# An antibody Fv against a copper amine oxidase-like N-terminal domain

The target is a copper amine oxidase-like N-terminal domain-containing protein from a bioreactor metagenome.

Target sequence: MLKRKIIITIGATTMTAGTDTVTLDAPAYINADSYTMLPVRAIAESFGATVTWDAASKTVTVLSGQRIISMTIGSKTMYINGTPVAMNTAAAITSDRTFLPVRDLANALGISAINWTEASGTVTLN

Starting Fv, numbered sequentially along each chain: VH: QVQLQQSGAELARPGASVKLSCKASGYTFTKYWMSWVKQRTGQGLEWIGENDAKTGIAYHNEKFRGKATLTADKSSSTAYVQLSSLTSEDSAVYFCARNTKEVMFLYWGQGTLVTVSA VL: DVLMTQTPLSLPVSLGDQASISCRSSQSLLNFNGNNNLEWYLQKPGQSPKLLIYKGSNRASGVPDRFSGSGSGTDFTLKISRVEAEDLGVYYCFQYFQPSLTFGGGTKLEIK

Computed backbone of the complex, before any changes:
């Protein structure tokens, strides 16, 4: 897995991935249940993962190293190598992009370091 | 037995908005998403987007974000597309189509002609 | 966006001929599960499109076996073994694997 520091701020149209600036098609946001929602493709691809979408089944699949992660829009269950993982809020489409809560996306990608900076609304992933 | 019945033709002026309907029957309306597809006269097909009547989630072709607003009314089993700020480029036939878990457009409405003229 | 290129744009045939229509995508449509997220539709004049083939090669219910889809990844082919009058119209491929789902430009199957 590509090791990078991701810095993403609520509402911003860009994020930092290592030394790169990545344009976001849809910004991170806080949903109605107060979970921080991150764009799956932008984050996953910044760690070198491959992302595919099946619009008929509404399923996003992420391949990251040996991990195959799948999530269906509207479900609170994602799968990591076929093993169900419960989420507190469902996978969602917002602004035409797929989002997951920060902790579940980090778990899916094997990211262990999450930092939240309240003053700026900024998430840092390592 | 699945049927998608679309509203009648619309004639509109530039700058106006129109709202097209697609009434569904023969299935549980909230179980499947509804897509909208545009076809200008003598031209190909363009996917506009789709939405889920159950949750209100919408997914758009980027080209139509801001142009098309997709909604649904559960009580009447009716999907809607609202087209805003109309121009001559919006003159087209608009189809609704329902997916399955394996197929994007299994069932289609008959299409609604929208004509935008000064 | 994924560019979907169909060839030819117009395909004149005699009834009973074999017809072959190509669809090429700018990116692979092959899913991790081995399925291709590629569909074929026929639109007859004045009608709504009708599904012919899904997942690249599966015939939809009620579609005659003279229609077959083949290919994988970026290159797909629709074949009609013996063209009948009811087969005339415009054929579209469609991808639903990458964001901003896209149709091919269409291939008009018509009588010579």
């Amino acid at each position: 897995m590509l090791k990078r520091k991701i810095i993403i701020t609520i509402g911003a149209t860009t994020m930092t991935a290592g030394t790169d600036t990545v344009t976001l098609d849809a910004p991170a946001y806080i949903n109605a249940d107060s979970y921080t929602m991150l764009p799956v493709r932008a984050i996953a691809e910044s760690f070198g993962a491959t992302v595919t979408w099946d619009a008929a089944s509404k399923t996003v699949t992420v391949l990251s190293g040996q991990r195959i992660i799948s999530m269906t829009i509207g479900s609170k269950t994602m799968y990591i190598n076929g093993t169900p993982v419960a989420m507190n809020t469902a996978a969602a489409i917002t602004s035409d992009r797929t989002f997951l809560p920060v902790r579940d996306l980090a778990n899916a990608l094997g990211i262990s370091a999450i930092n939240w900076t309240e003053a700026s609304g900024t998430v840092t992933l390592n | 037995q699945v049927q998608l019945q679309q509203s009648g033709a619309e004639l509109a002026r530039p700058g106006a908005s129109v709202k097209l309907s697609c009434k569904a029957s023969g299935y549980t309306f909230t179980k499947y998403w509804m897509s909208w597809v545009k076809q200008r006269t003598g031209q190909g097909l363009e996917w506009i987007g789709e939405n889920d009547a159950k949750t209100g989630i919408a997914y758009h072709n980027e080209k139509f974000r801001g142009k098309a607003t997709l909604t649904a009314d559960k009580s009447s089993s009716t999907a809607y597309v609202q087209l805003s700020s109309l121009t001559s480029e919006d003159s087209a036939v608009y189809f609704c189509a329902r997916n399955t878990k394996e197929v994007m457009f299994l069932y289609w409405g008959q299409g609604t002609l929208v004509t935008v003229s000064a | 966006d994924v560019l979907m290129t169909q060839t030819p744009l117009s395909l004149p045939v005699s009834l009973g001929d074999q017809a072959s229509i190509s669809c090429r995508s700018s990116q692979s449509l092959l899913n991790f599960n081995g399925n291709n997220n590629l569909e074929w539709y026929l639109q007859k004049p004045g009608q709504s499109p009708k599904l012919l083939i899904y997942k690249g090669s599966n015939r939809a219910s009620g579609v005659p076996d003279r229609f077959s889809g083949s290919g994988s990844g970026t290159d797909f082919t629709l074949k009609i073994s013996r063209v009948e009058a009811e087969d005339l119209g415009v054929y579209y491929c469609f991808q639903y694997f990458q964001p901003s789902l896209t149709f091919g430009g269409g291939t008009k199957l018509e009588i010579k």

All structures and outcomes here are computed predictions, not experimental measurements.

## The light-chain loops

Does light-chain Q98K/L101V damage the interface? In CDR-L3, Q98 only grazes target R41 and W53, while L101 rests against target A55.

Result: Yes, predicted binding suffers greatly, and the mutant has no reliable pose. Lysine may be repelled by R41, or the shorter valine may fall short of A55.

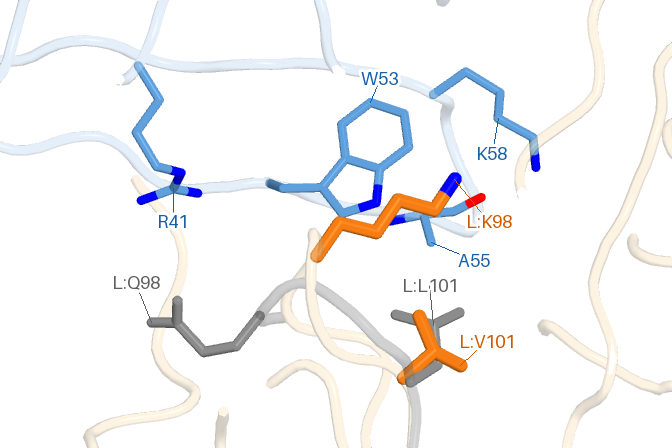
Light-chain Q98K/L101V near target R41, W53, A55 and K58, with old side chains gray, new ones orange and target residues blue. Dashes in these pictures mark polar contacts in a single prediction; the discussion ignores those that don't recur across predictions.

Would light-chain F32W/Q98E make binding worse or better? F32, in CDR-L1, covers target strand residues T50, T52, T61 and L63, and Q98 lies at the fringe of R41 and W53.

Result: Worse, as modelled. W32 keeps T61 and L63 and reaches I68 but leaves both T50 and T52, while E98 stays peripheral. Heavy-chain Y59 and H60 lose hydrogen bonds to target W53 and D96, so the bulkier ring may be nudging the whole Fv.

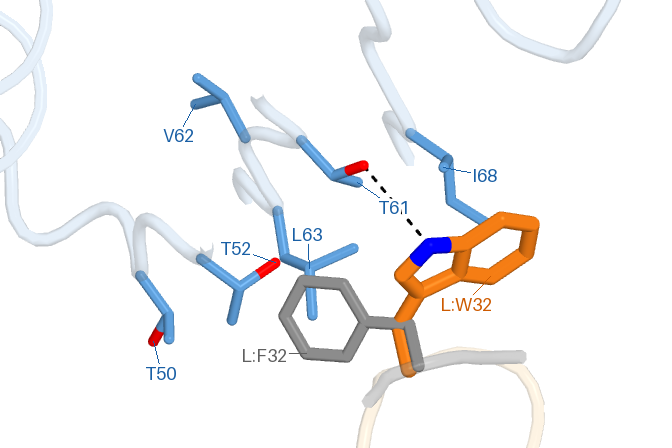
Light-chain F32W beside target T50, T52, T61, L63 and I68.

## The heavy-chain aromatics

Does heavy-chain Y59N/N99S compromise binding relative to the best design so far? Y59, in CDR-H2, hydrogen-bonds to target W53 and lies against W53, I93 and D96. N99, in CDR-H3, hydrogen-bonds to the backbone of target A56.

Result: Yes, severely in the prediction, which finds no dependable placement. Both replacements are shorter and may miss their partners, and asparagine lacks tyrosine's broad face.

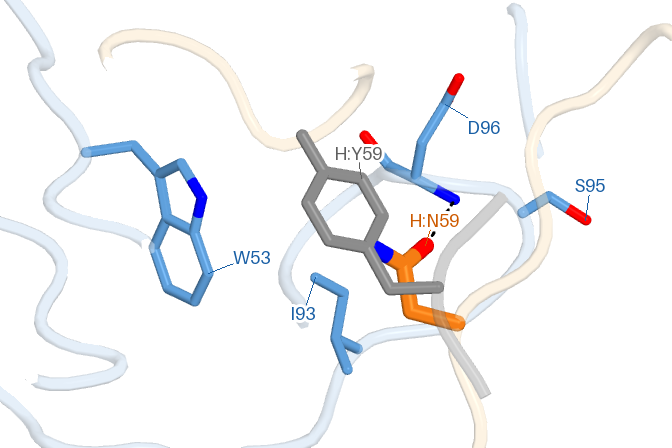
Heavy-chain Y59N near target W53, I93 and D96.

Is the interface harmed by heavy-chain W33I with light-chain P99E? W33, in CDR-H1, leans on target K58, and P99, in CDR-L3, touches target R41.

Result: Yes, computed binding falls sharply and the pose becomes uncertain. Glutamate could in principle pair with R41, but losing the ring against K58 or proline's restraint on the loop may matter more.

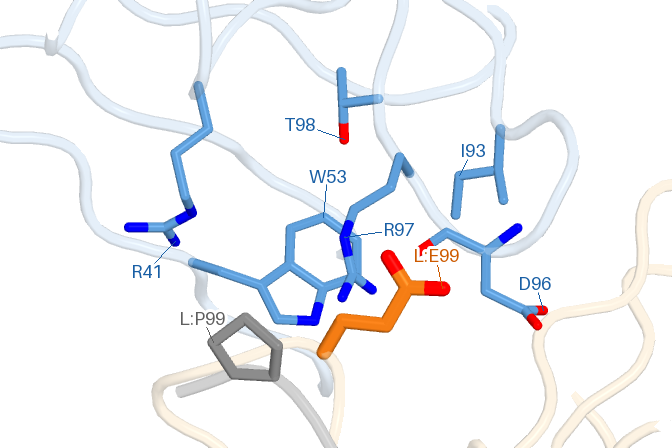
Light-chain P99E near target R41, W53, D96 and R97.

Would heavy-chain W33F/Y59N weaken or strengthen binding? These are the rings that meet target K58 and the W53, I93 and D96 patch, respectively.

Result: It is expected to weaken it greatly, with no trustworthy pose. Y59N has now appeared in two such mutants, which casts suspicion on it, though the smaller ring at 33 could also contribute.

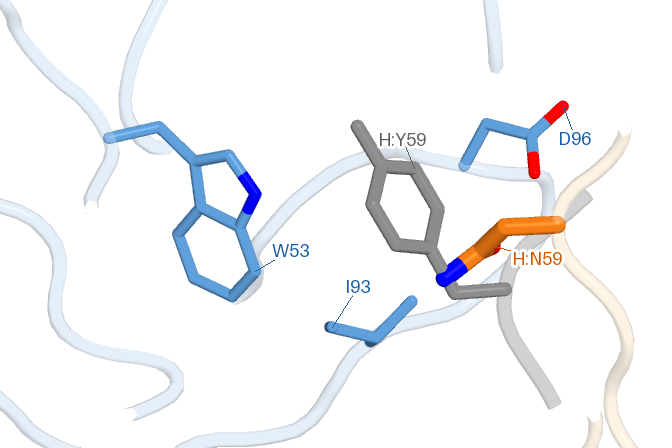
Heavy-chain Y59N beside target W53, I93 and D96.

## Around target D54, A55 and A56

Does light-chain F32S/Y96E compromise binding? F32 covers the target's threonines and L63. Y96, in CDR-L3, lies along target D54, A55 and A56 and shares a backbone hydrogen bond with A55.

Result: Yes, by a large predicted margin, and the Fv finds no convincing position. Serine probably leaves the strand surface uncovered, while glutamate would bring a negative charge close to D54.

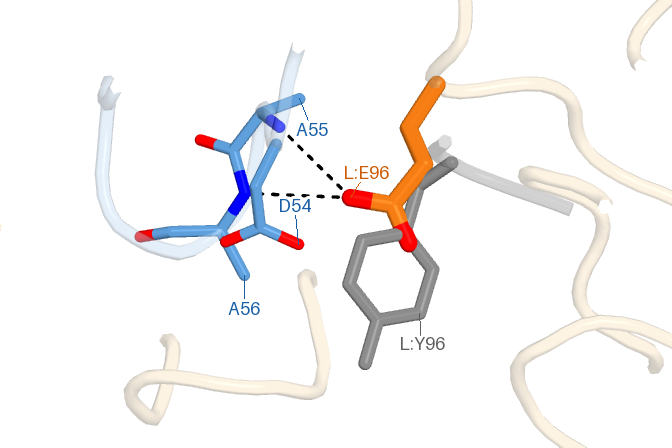
Light-chain Y96E beside target D54, A55 and A56.

Would heavy-chain M104V with light-chain F32S damage the interface? M104, in CDR-H3, contacts target A55 and A56, and F32 spans T50, T52, T61 and L63.

Result: Yes, modelled binding suffers badly, again without a settled pose. Both mutations remove nonpolar bulk. The recurrence of F32S suggests that serine is a poor fit, although it is never tried alone.

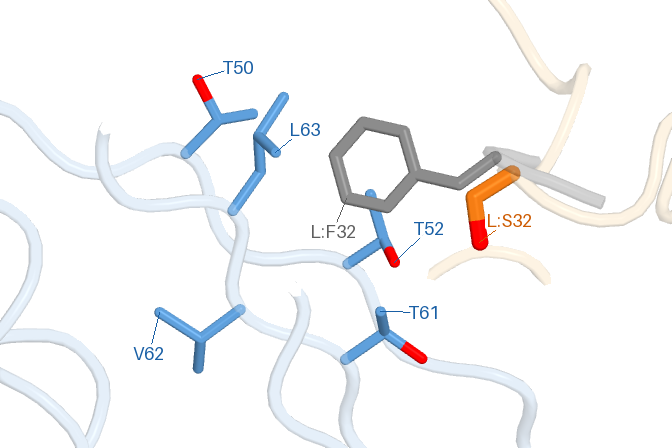
Light-chain F32S near target T50, T52, T61 and L63.

Is binding worse or better with heavy-chain V103R and light-chain N37D? V103, in CDR-H3, just brushes target A56, while N37, in CDR-L1, hydrogen-bonds to target D54.

Result: Far worse in the prediction, with no credible pose. Aspartate would replace a hydrogen-bond donor with a charge that repels D54, and arginine may be hard to accommodate near A56.

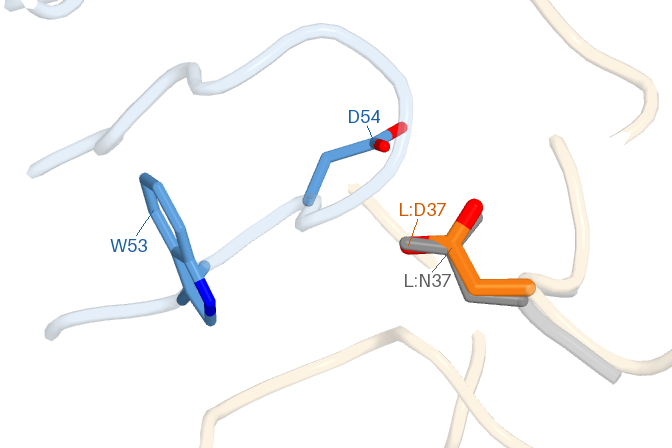
Light-chain N37D near target W53 and D54.

## Along the target strand at T52 and W53

Does heavy-chain L106I with light-chain F97N compromise binding? L106, in CDR-H3, has no consistent target contact. F97, in CDR-L3, touches target T52 and forms a backbone hydrogen bond with W53.

Result: No, it is a predicted improvement, and both mutations are carried forward. N97 keeps both contacts and I106 stays clear of the target. Light-chain N31 gains hydrogen bonds to T52 and the W53 backbone, perhaps because the smaller, polar residue at 97 lets CDR-L1 settle. These gains seem to outweigh heavy-chain Y59 leaving target I93 and heavy-chain E62 approaching the like-charged target D25.

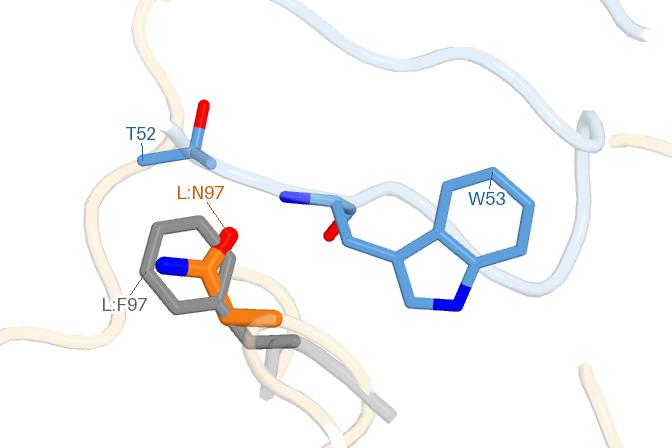
Light-chain F97N beside target T52 and W53.

Does heavy-chain M104V with light-chain N97L hurt the interface? M104 meets target A55 and A56, while N97 touches T52 and bonds to the W53 backbone.

Result: Yes, computed binding suffers. Both new residues keep those contacts, heavy-chain W33 gains target I73, and the like-charge pairing with D25 disappears. However, light-chain N31 loses its bond to the W53 backbone and F32 loses a contact with target V51. That bond is missing with either phenylalanine or leucine at 97, hinting that asparagine supports it, though M104V may share the blame.

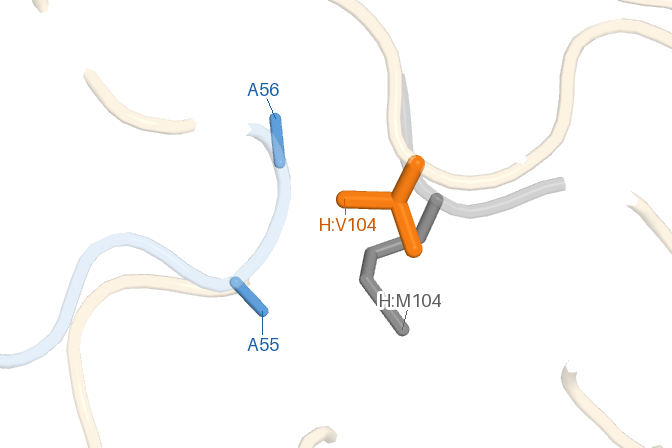
Heavy-chain M104V beside target A55 and A56.

Would light-chain F32L/Y96M make binding worse or better? In the best design so far, F32 contacts target T50 through T52 and T61 through L63, and its backbone bonds to T52. Y96 runs along D54 to A56, with a backbone bond to A55.

Result: Better, as predicted, and both mutations are kept. L32 retains everything except V51, and M96 keeps the A55 bond and the A56 contact. Heavy-chain E62 moves away from D25, while heavy-chain M104 loses A56 and light-chain N97 loses T52. The shrinking contacts do not readily explain the gain, but neither position appears to need a ring.

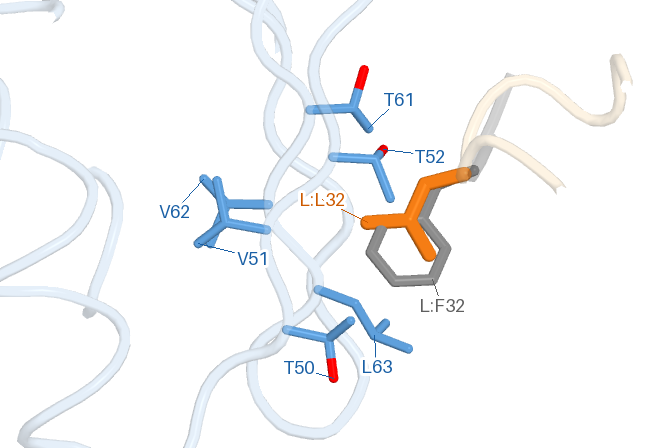
Light-chain F32L against target T50, V51, T52, T61, V62 and L63.

Does heavy-chain K101N with light-chain L32G compromise binding relative to the best design so far? K101, in CDR-H3, shares a backbone hydrogen bond with target S57. L32 covers T50, T52 and T61 through L63, and its backbone bonds to T52.

Result: Yes, predicted binding declines. Both backbone bonds survive, but glycine gives up all of leucine's packing, the likeliest cause. Elsewhere, light-chain N37 replaces N33 as a partner for target D54, heavy-chain M104 regains A56, and light-chain P99 reaches W53, without making up the loss.

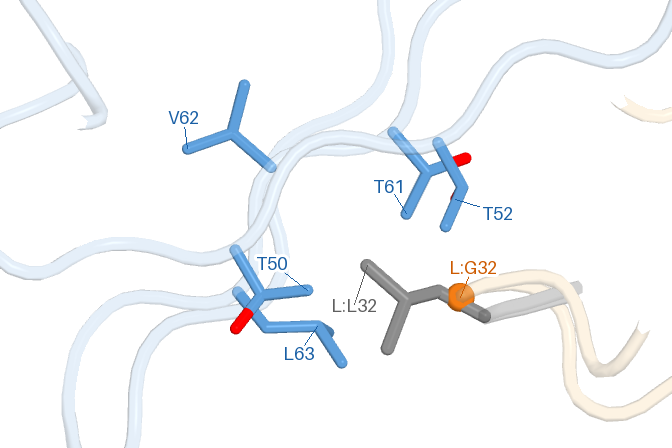
Light-chain L32G beside target T50, T52, T61, V62 and L63.

## The patch from target A92 to T98

Does heavy-chain I57Q with light-chain P99L damage the interface? I57, in CDR-H2, sits against target I93, and P99 now touches target R97.

Result: No, binding is expected to benefit, and both mutations are carried forward. Q57 contacts A92 and hydrogen-bonds to the I93 backbone, while L99 spreads across W53, R97 and T98. Heavy-chain Y59 gains a bond to W53, light-chain N37 takes over from N33 at D54, and light-chain Q98 loses a bond to the V51 backbone. Either the added polar anchor or the wider nonpolar contact could account for the gain.

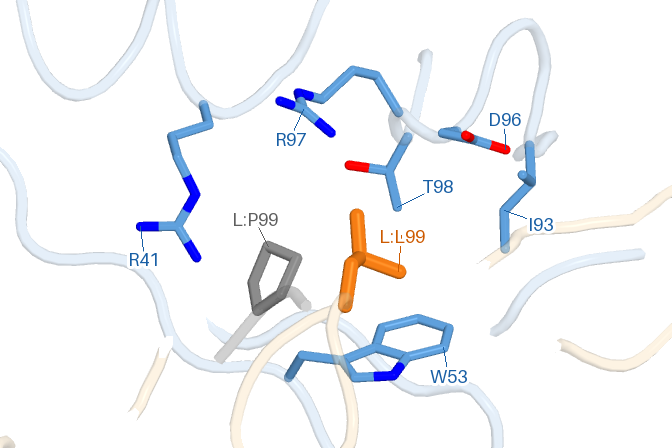
Light-chain P99L near target W53, R97 and T98.

Would heavy-chain K101G with light-chain L99T leave binding worse or better? K101 bonds to target S57 through its backbone, and L99 lies against W53, R97 and T98.

Result: Worse, in a prediction that also shifts the Fv to a different pose. G101 merely skims target Q66, while T99 touches A108 and bonds to R67 through its backbone. Glycine may loosen CDR-H3, or threonine may be too small and polar to hold the original site.

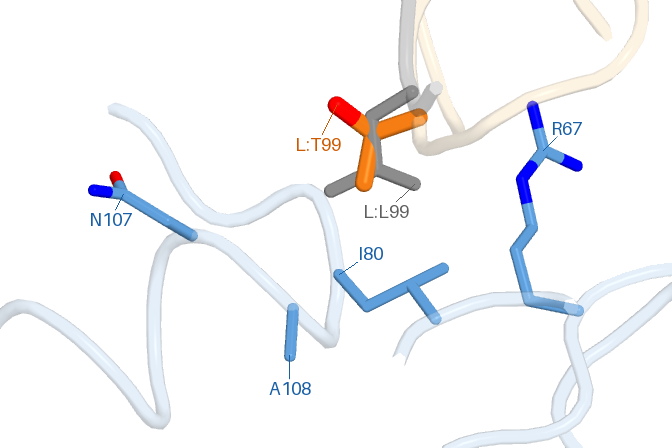
Light-chain L99T with target R67, I80, N107 and A108.

## What this target wants

The best design overall carries heavy-chain I57Q/L106I and light-chain F32L/Y96M/F97N/P99L. Its predicted binding is far better than that of the starting design, and its interface is modelled with confidence.

Final Fv: VH: QVQLQQSGAELARPGASVKLSCKASGYTFTKYWMSWVKQRTGQGLEWIGENDAKTGQAYHNEKFRGKATLTADKSSSTAYVQLSSLTSEDSAVYFCARNTKEVMFIYWGQGTLVTVSA VL: DVLMTQTPLSLPVSLGDQASISCRSSQSLLNLNGNNNLEWYLQKPGQSPKLLIYKGSNRASGVPDRFSGSGSGTDFTLKISRVEAEDLGVYYCFQMNQLSLTFGGGTKLEIK

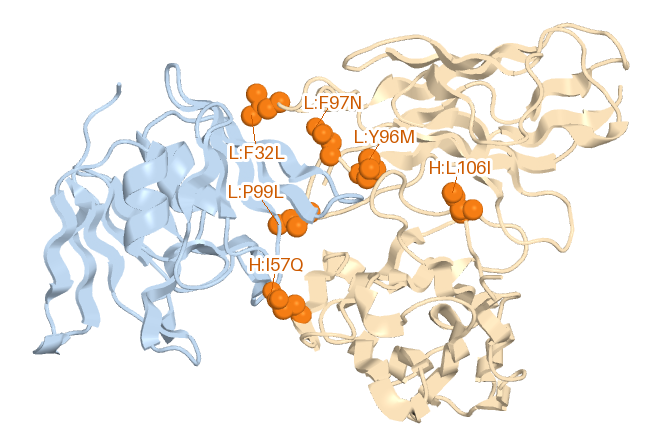
The final complex, with the target pale blue, the binder pale orange and the changed side chains as orange spheres.

Because mutations come in pairs, each individual preference is an inference. On the light chain, the predictions favor a medium-sized nonpolar residue such as leucine at 32, covering target T50, T52 and T61 through L63, and another leucine at 99 against W53, R97 and T98. They favor methionine at 96 and asparagine at 97, whose backbones bond to A55 and W53. The neutral amides N31, N37 and Q98 supply hydrogen bonds to target T52, D54 and R41, respectively.

On the heavy chain, the favored design has glutamine at 57 for the target I93 backbone and tyrosine at 59 for W53, I93 and D96. W33 and the E50 salt bridge hold target K58, while framework H60 and R65 engage D96. N99, K101 and M104 line the target loop from A55 to S57.

The predictions argue against acidic residues facing target D54, lysine near R41, and tryptophan, serine or glycine at light-chain 32. They also discourage small or polar replacements for light-chain L99 and shrinking heavy-chain W33 or Y59.